Mutating a minibinder against a LytTR-type domain

The target, an HTH LytTR-type domain-containing protein from Eubacteriales: MTQTSISRRKNTVFFRKDGRIILLDIHDIIYIEHHSRTIFLHTVRGVFLIPYMTLCAIHERLGNDFLCQCHKSYLVNPIYVEQFIRSRNVIILKNYFGNVSVGRHYRKSFLENMHYN

The starting binder, a helical miniprotein of 76 residues: GEEEQEEAMYQKAGEVAEQQGRSQDEVYALYLLMVKHPEILEEAKRRYPNFDKLSVSEQERILQELFAEKRRRANQ

Backbone model:
Amino acid sequence: MTQTSISRRKNTVFFRKDGRIILLDIHDIIYIEHHSRTIFLHTVRGVFLIPYMTLCAIHERLGNDFLCQCHKSYLVNPIYVEQFIRSRNVIILKNYFGNVSVGRHYRKSFLENMHYN
Amino acid sequence: GEEEQEEAMYQKAGEVAEQQGRSQDEVYALYLLMVKHPEILEEAKRRYPNFDKLSVSEQERILQELFAEKRRRANQ
Repeated sequence: MTQTSISRRKNTVFFRKDGRIILLDIHDIIYIEHHSRTIFLHTVRGVFLIPYMTLCAIHERLGNDFLCQCHKSYLVNPIYVEQFIRSRNVIILKNYFGNVSVGRHYRKSFLENMHYN
Repeated sequence: GEEEQEEAMYQKAGEVAEQQGRSQDEVYALYLLMVKHPEILEEAKRRYPNFDKLSVSEQERILQELFAEKRRRANQ
């Protein structure tokens, strides 16, 4: 159960779940949430739960080149950001994929990232 | 209130986790996913009238597939 078998090669992410190997394109990843020592991997192909993994660990495994940390518990793919609501510190995602909070300590770096992207 | 409801859900997750050989935090995370996305849960129960009696692993697989379906439609 506690296998750390998520990995990336080029643009493909591999992970094993319940005896199956699941392949995802990194561009299908919308955002990543960490709660209760579990990663919620939100993708255009669904939501995958990866137990016993930290946000830092998955960020390193998937790469810092396409995911921006915007909260102690969230990484977001900038290509899916529709808008940022300053008064609420909330990202609105494209295609009604949801909303993601921006933490106070991450706000400046997040806004700088969005400026380049 | 809301705090009491979350505590009850966490305790329930612990009971189920012990019964099914899963971690309490993992089962609780699955329940949070259901609470945050009631439309998905409602569709799961509609398609699978016995959804509440399925194992956590089966529930998780069904919910993942329904998320995928909804997101494909929204992306088109």

The site lay mostly on the target's strands and the loops between them. Helix 2 of the binder rested against target residues H35, S36, T38, F40, V47, L49 and P51, with salt bridges to target E33 and R37. Helix 4 ran from target K17, past F48 and the V44 to G46 loop, to I30, H42, N95 and F97. A binder loop just before helix 2 reached target Y52. Every structure and outcome here was computed, and nothing was measured in an experiment.

1. We began with S23N + V56P. Binder S23, in the loop, hydrogen-bonded to target Y52 and leaned against it, while V56 in helix 4 had no lasting contact with the target. The mutant was predicted to bind more tightly and became the best design so far. N23 did what the serine had done, and P56 stayed clear of the target, so the contacts did not explain the gain. Proline can steady the start of a helix, but the two mutations came together and neither could claim the credit.

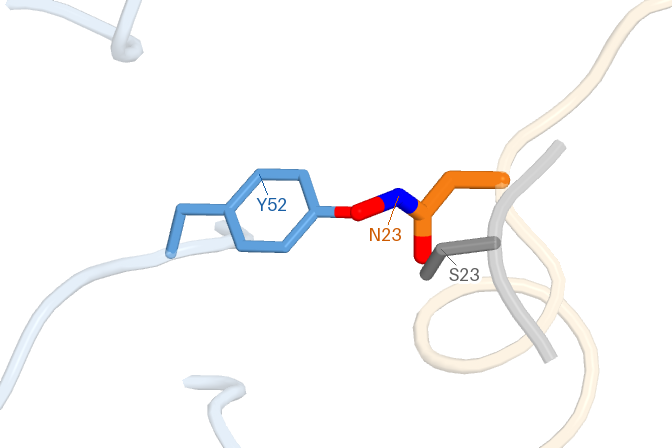
S23N beside target Y52, with the old side chain in gray, the new one in orange and target residues in blue. The close-ups each come from a single predicted structure, whose polar contacts are dashed; a bond that most other predictions lack is treated as absent in the text.

2. Next came L33M + N75L. Binder L33 in helix 2 sat against target F40 and V47, and N75 at the end of helix 4 hydrogen-bonded to target N95 and touched F97. Predicted affinity fell sharply, and the pair was dropped. M33 met target L49 instead, and L75 kept F97 but had no polar group for N95. The whole binder shifted, losing the contact from N23 to target Y52 and the salt bridge from D25 to target R37. Either mutation may have unseated it.

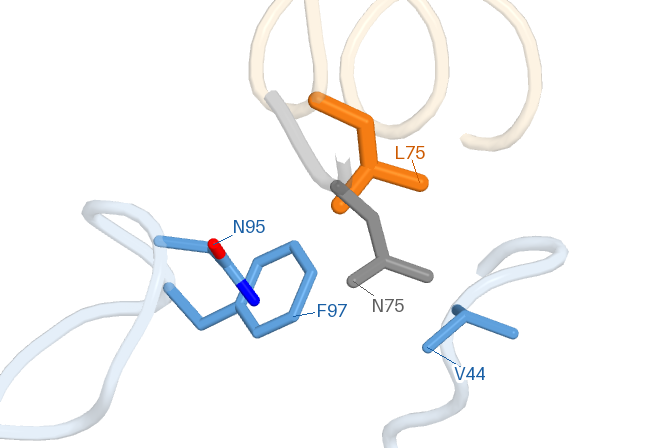
N75L with target V44, N95 and F97.

3. R71Y was tried alone, so the only change was R71->Y in helix 4. The arginine lay against target I30, V44 and F97, and hydrogen-bonded to H42 and the backbone of T43. This mutant ranked lower than the best design so far. The tyrosine kept the hydrophobic neighbours and the bond to H42, and also touched T43 and G46, but the backbone hydrogen bond was gone. Binder E60 also let go of target L49. Extra ring contact apparently could not replace arginine's polar tip.

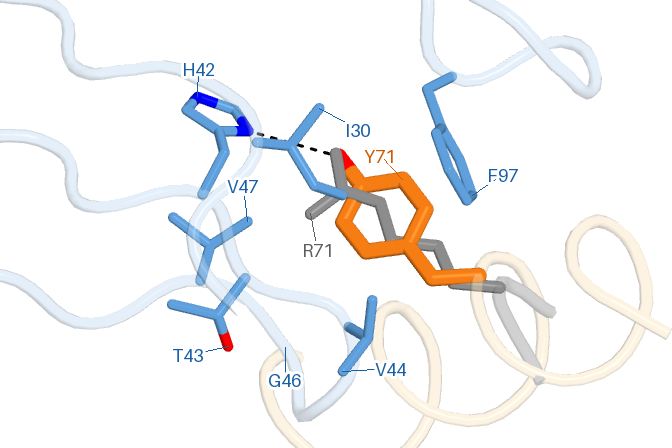
R71->Y among target I30, H42, T43, V44 and F97.

4. The next mutant was A29->V + E60->P. Binder A29 in helix 2 fitted against target T38 and F40, and E60 in helix 4 formed a salt bridge with target K17, touched L49 and lay near the like-charged D18. The pair was expected to hurt a great deal, and no reliable binding arrangement emerged. Valine may have been too bulky for alanine's place, while proline removed the charge and could have distorted the helix.

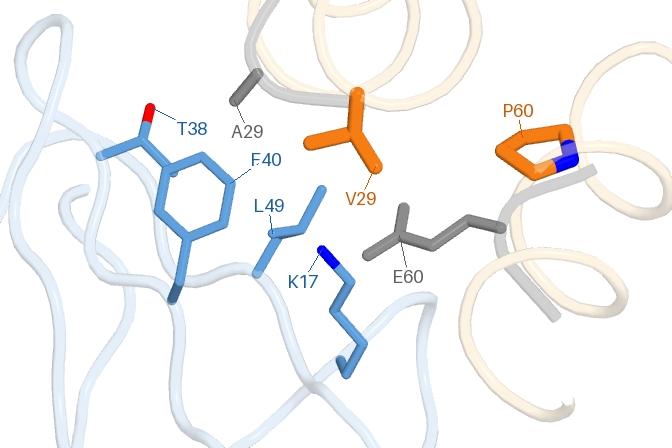
A29->V + E60->P laid onto the earlier design's pose, with target K17, T38, F40 and L49.

5. Q64->E changed a helix 4 residue that hydrogen-bonded to the backbone of target R45 and rested on F48. Predicted affinity rose, and this became the best design so far. E64 kept F48 and traded the backbone bond for a salt bridge with target R20, which binder R61 now touched too. Glutamate has nearly the shape of glutamine, so it probably preserved the fit while adding a charge suited to this basic patch.

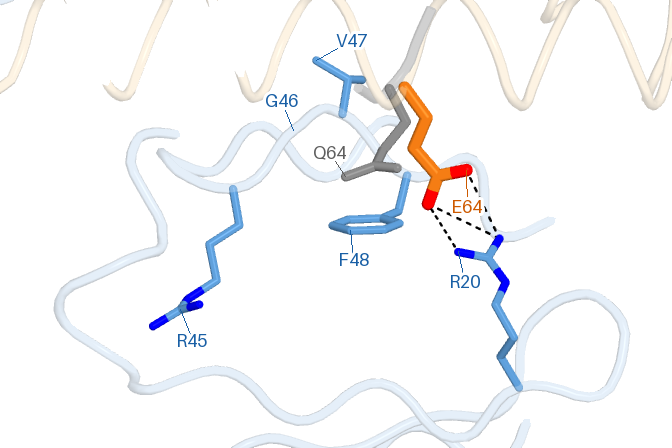
Q64->E with target R20, R45 and F48.

6. We then came to K36->M + F67->I. Binder K36 in helix 2 made a salt bridge with target E33, and F67 in helix 4 covered target G46 and V47. The mutant was predicted to bind far more weakly, and the binder could not be placed with confidence. Methionine could not pair with the glutamate, and isoleucine likely covered the exposed surface at the glycine less well than a flat ring. Their shares of the loss remained unknown.

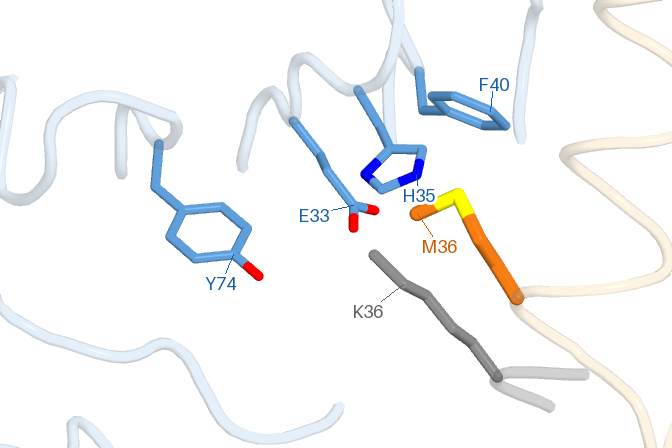
K36->M with target E33, H35, F40 and Y74.

7. E60->F + A74->L altered two places on helix 4. Binder E60 paired with target K17 and touched L49, and A74 lay against target N95. This design ranked far lower, with no trustworthy model of the complex. As with the earlier proline, the charge facing K17 was removed, which may have mattered both times. However, E60 was never changed alone, and leucine could also have crowded N95.

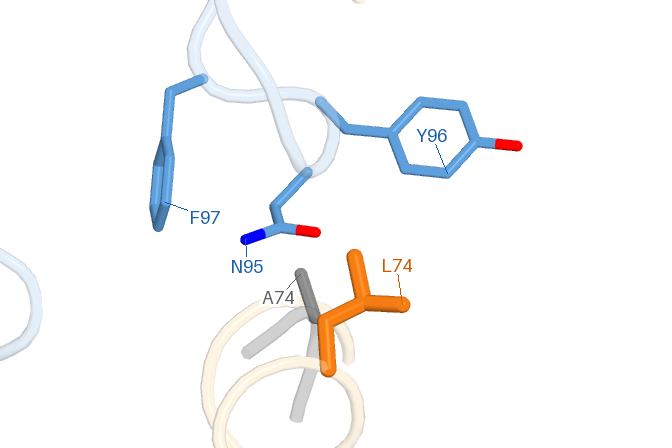
A74->L with target N95, Y96 and F97.

8. Both mutations in E26->V + A29->Q fell in helix 2, where E26 rested on target P51 and A29 on target T38 and F40. Predicted affinity dropped steeply, and the binder's position became uncertain. Like valine before it, glutamine may have needed more room than position 29 offered. Valine at position 26 is also a poorer helix former than glutamate, and might have contributed.

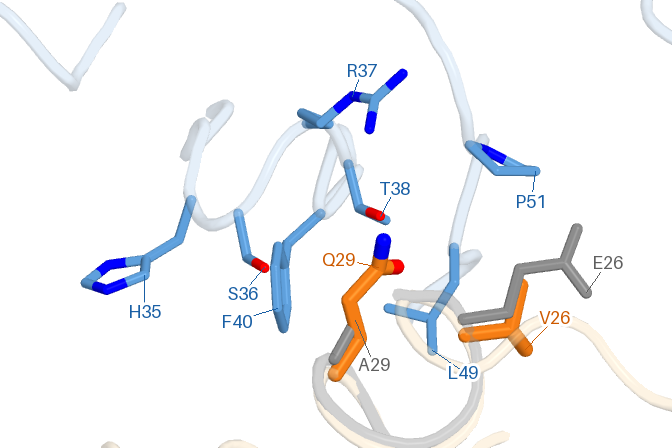
E26->V + A29->Q laid onto the earlier design's pose, with target T38, F40 and P51.

9. L33->I swapped the leucine lying on target F40 and V47 for its isomer. The change was expected to hurt severely, and it left no dependable pose. Here a single mutation was responsible. Isoleucine is about as hydrophobic as leucine but branches next to the backbone, so this position probably needed a particular shape. The shift seen in the mutant carrying M33 fitted that reading.

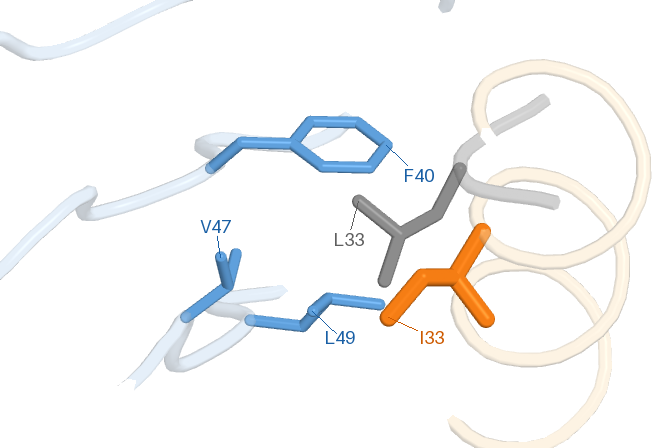
L33->I with target F40, V47 and L49.

10. R71->Y returned, now in the design carrying E64. The arginine still lay among target I30, V44 and F97 and bonded to H42 and the T43 backbone. Once more the mutant was predicted to bind more weakly. The ring reached target V47 and kept the bond to H42, but again made none to the T43 backbone. Binder A74 gained contact with target F97, while N75 lost its hydrogen bond to target N95. The repeat strengthened the case that the backbone bond was useful.

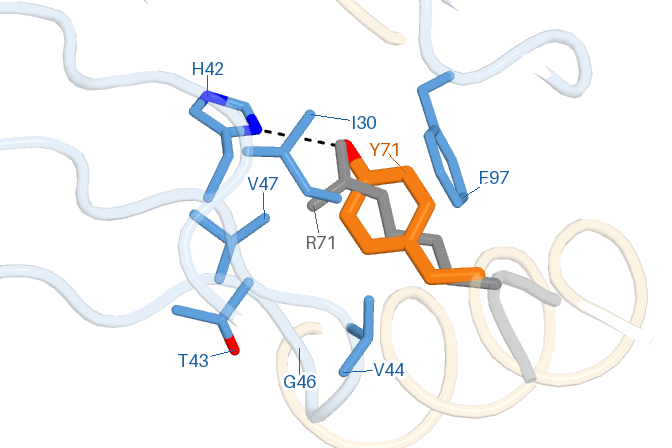
R71->Y with target I30, H42, T43, V44, V47 and F97.

11. A29->R + R71->L changed the alanine against target T38 and F40 together with the arginine bonded to target H42 and T43. The result ranked far below the best design so far, and no convincing complex was found. Leucine could make neither hydrogen bond, and arginine was a very large replacement for alanine. Every larger residue at position 29 had now accompanied a large predicted loss, though always alongside another mutation.

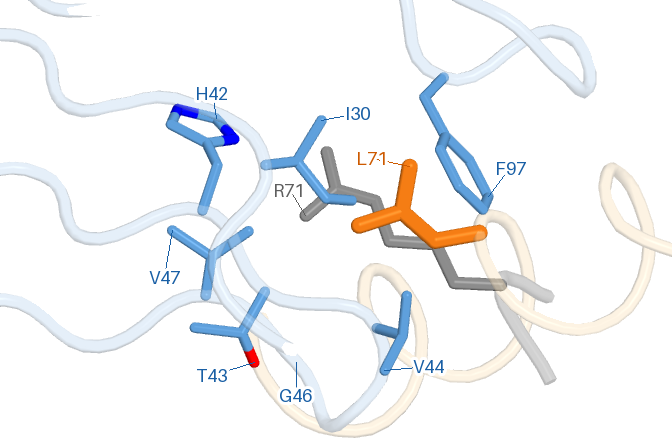
R71->L laid onto the earlier design's pose, with target I30, H42, T43, V44 and F97.

12. R71->N put a short, neutral, polar side chain where arginine had spanned target I30, H42, T43, V44 and F97. Predicted affinity fell. Asparagine kept the T43 backbone bond and touched V44 and F97, but no longer reached I30 or H42. New contacts from binder A74 to target F97 and from N75 to target V44 did not make up for it. Tyrosine and asparagine had each kept a different hydrogen bond, suggesting that the site favoured arginine's ability to make both.

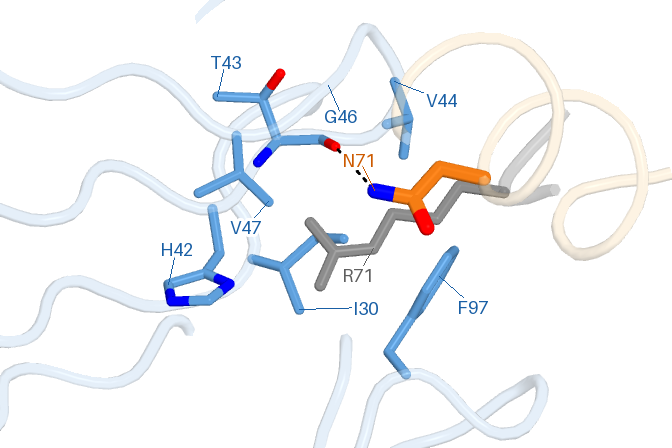
R71->N with target I30, H42, T43, V44 and F97.

13. Y28->F + L32->Y took us back to helix 2, where Y28 touched target S36 and L32 touched target H35. This mutant ranked higher and became the best design so far. F28 still met S36, while Y32 lay against target E33, H35 and F40 and hydrogen-bonded to E33. Elsewhere, binder E6 in helix 1 bonded to target H35, D25 bonded to target Y52, and E60 no longer sat close to target D18. Tyrosine's ring and hydroxyl plausibly suited this mixed aromatic and acidic patch, although the pair was tested only as a unit.

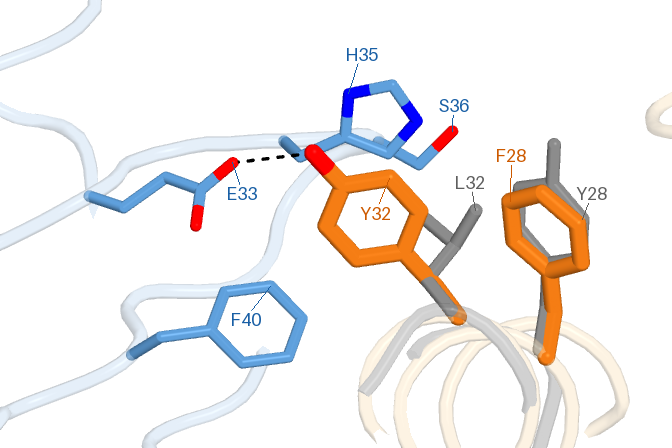
Y28->F + L32->Y with target E33, H35, S36 and F40.

14. N23->S restored the original loop residue, replacing an asparagine that touched and hydrogen-bonded to target Y52. Predicted affinity was essentially unchanged, and N23 stayed. Serine kept the hydrogen bond without the close packing, and binder E60 again lay near target D18. Either small polar residue seemed adequate. That hinted that P56 had mattered in the first mutant, though the background had changed since then.

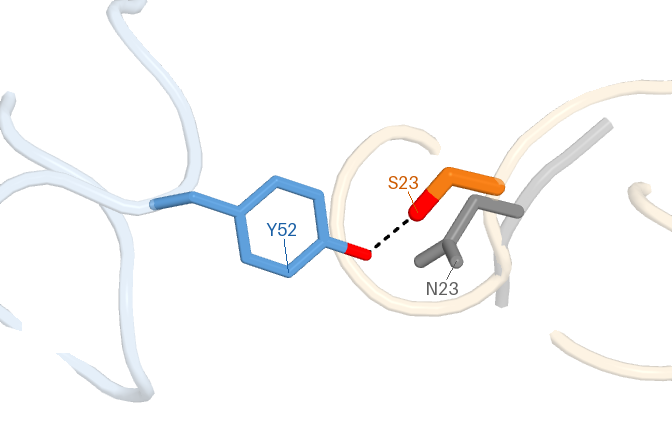
N23->S beside target Y52.

15. Y32->L + R71->Y replaced the tyrosine bonded to target E33 and the arginine bonded to target H42 and T43. The combination was predicted to bind much more weakly. L32 touched only H35, giving up E33 and F40. Y71 made broad contact and bonded to H42, but again lacked the T43 backbone bond. The fall was larger than for R71->Y alone in earlier designs, which suggested that Y32 was making a real contribution.

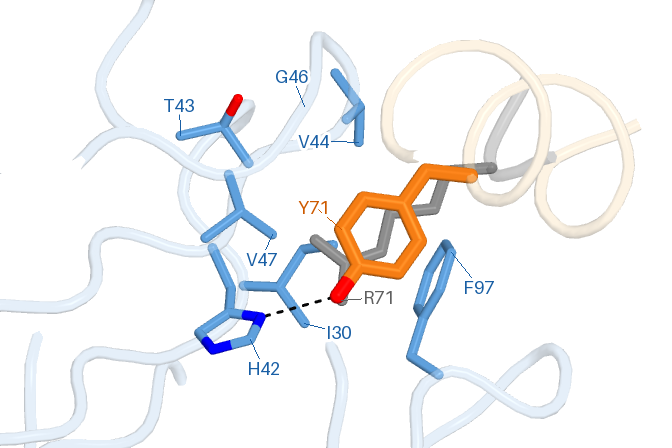
R71->Y with target I30, H42, T43, V44, G46, V47 and F97.

16. R71->E reversed the charge of the residue that bonded to target H42 and T43 and lay against I30, V44 and F97. This was expected to hurt greatly, and the binder had no well-defined placement. Glutamate is shorter than arginine and normally cannot donate a hydrogen bond. It probably supplied neither arginine's bonds nor its reach, whereas tyrosine and asparagine had each preserved part of the interaction.

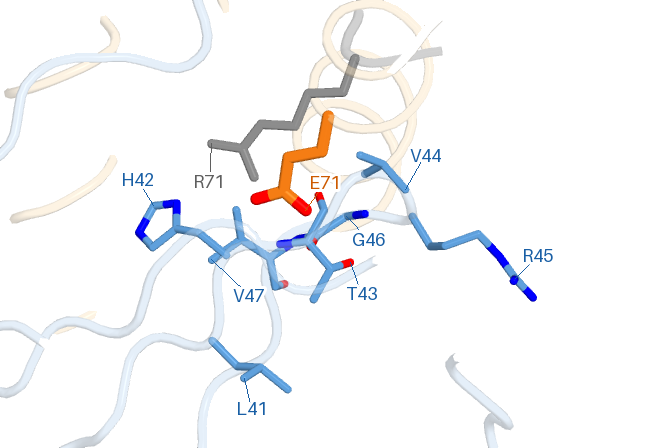
R71->E laid onto the earlier design's pose, with target H42, T43 and V44.

17. In N23->M + Y32->D, the outgoing asparagine had bonded to target Y52, and the tyrosine had bonded to target E33 and covered H35 and F40. The mutant ranked far lower and gave no credible bound structure. Aspartate removed the ring and would have brought a negative charge near E33, while methionine lacked the polar group shared by serine and asparagine. Both may have contributed.

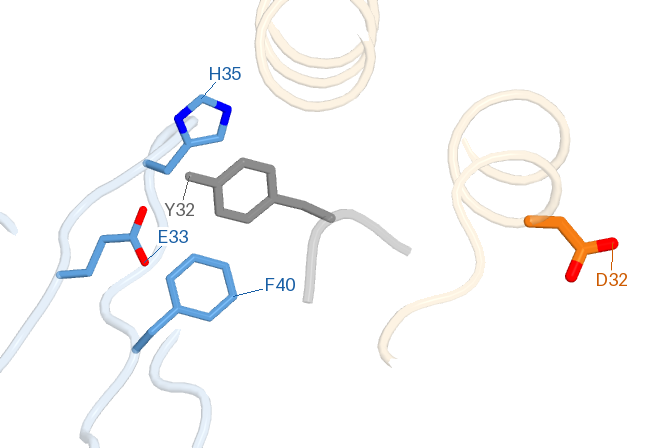
Y32->D laid onto the earlier design's pose, with target E33, H35 and F40.

The best design overall was mutant 13, which carried S23->N + Y28->F + L32->Y + V56->P + Q64->E. It ranked far higher than the starting binder, and its interface was predicted with confidence.

Its sequence: GEEEQEEAMYQKAGEVAEQQGRNQDEVFALYYLMVKHPEILEEAKRRYPNFDKLSPSEQERILEELFAEKRRRANQ

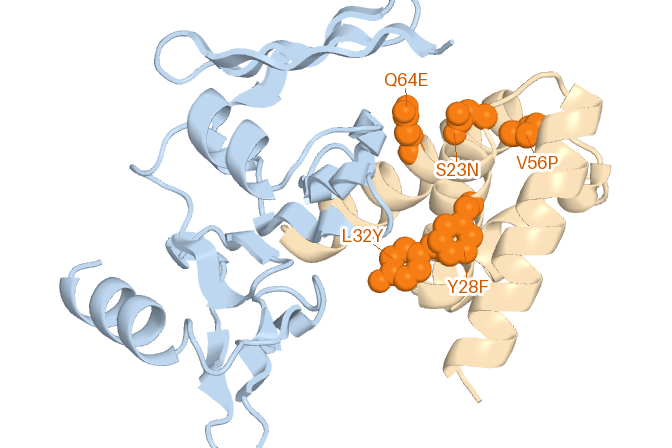
The final complex, with the target in pale blue, the binder in pale orange and the side chains that differ from the start as orange spheres.

So what did this target want? On the binder's helix 2, the predictions favoured leucine at 33 against target F40 and V47, and tyrosine at 32 to cover H35 and F40 while bonding to E33. They also pointed to a small residue at 29, though only through paired mutations. In the preceding loop, serine or asparagine at 23 served for target Y52, and nearby D25 paired with target R37.

On helix 4, the predictions favoured arginine at 71, long enough to lie against target I30, V44 and F97 and able to bond to both H42 and the T43 backbone. They also favoured glutamate at 64, facing target R20. Binder E60 beside target K17, F67 over G46 and V47, and A74 and N75 at N95 seemed worth keeping, although none was tested alone.

The clearest things to avoid were isoleucine at 33 and any of the tested replacements for R71, especially glutamate. Bulk at 29, an acid at 32 and loss of the charge at 60 were also suspect. Across the site, the predictions favoured a close fit with matched polar partners over simply adding hydrophobic surface.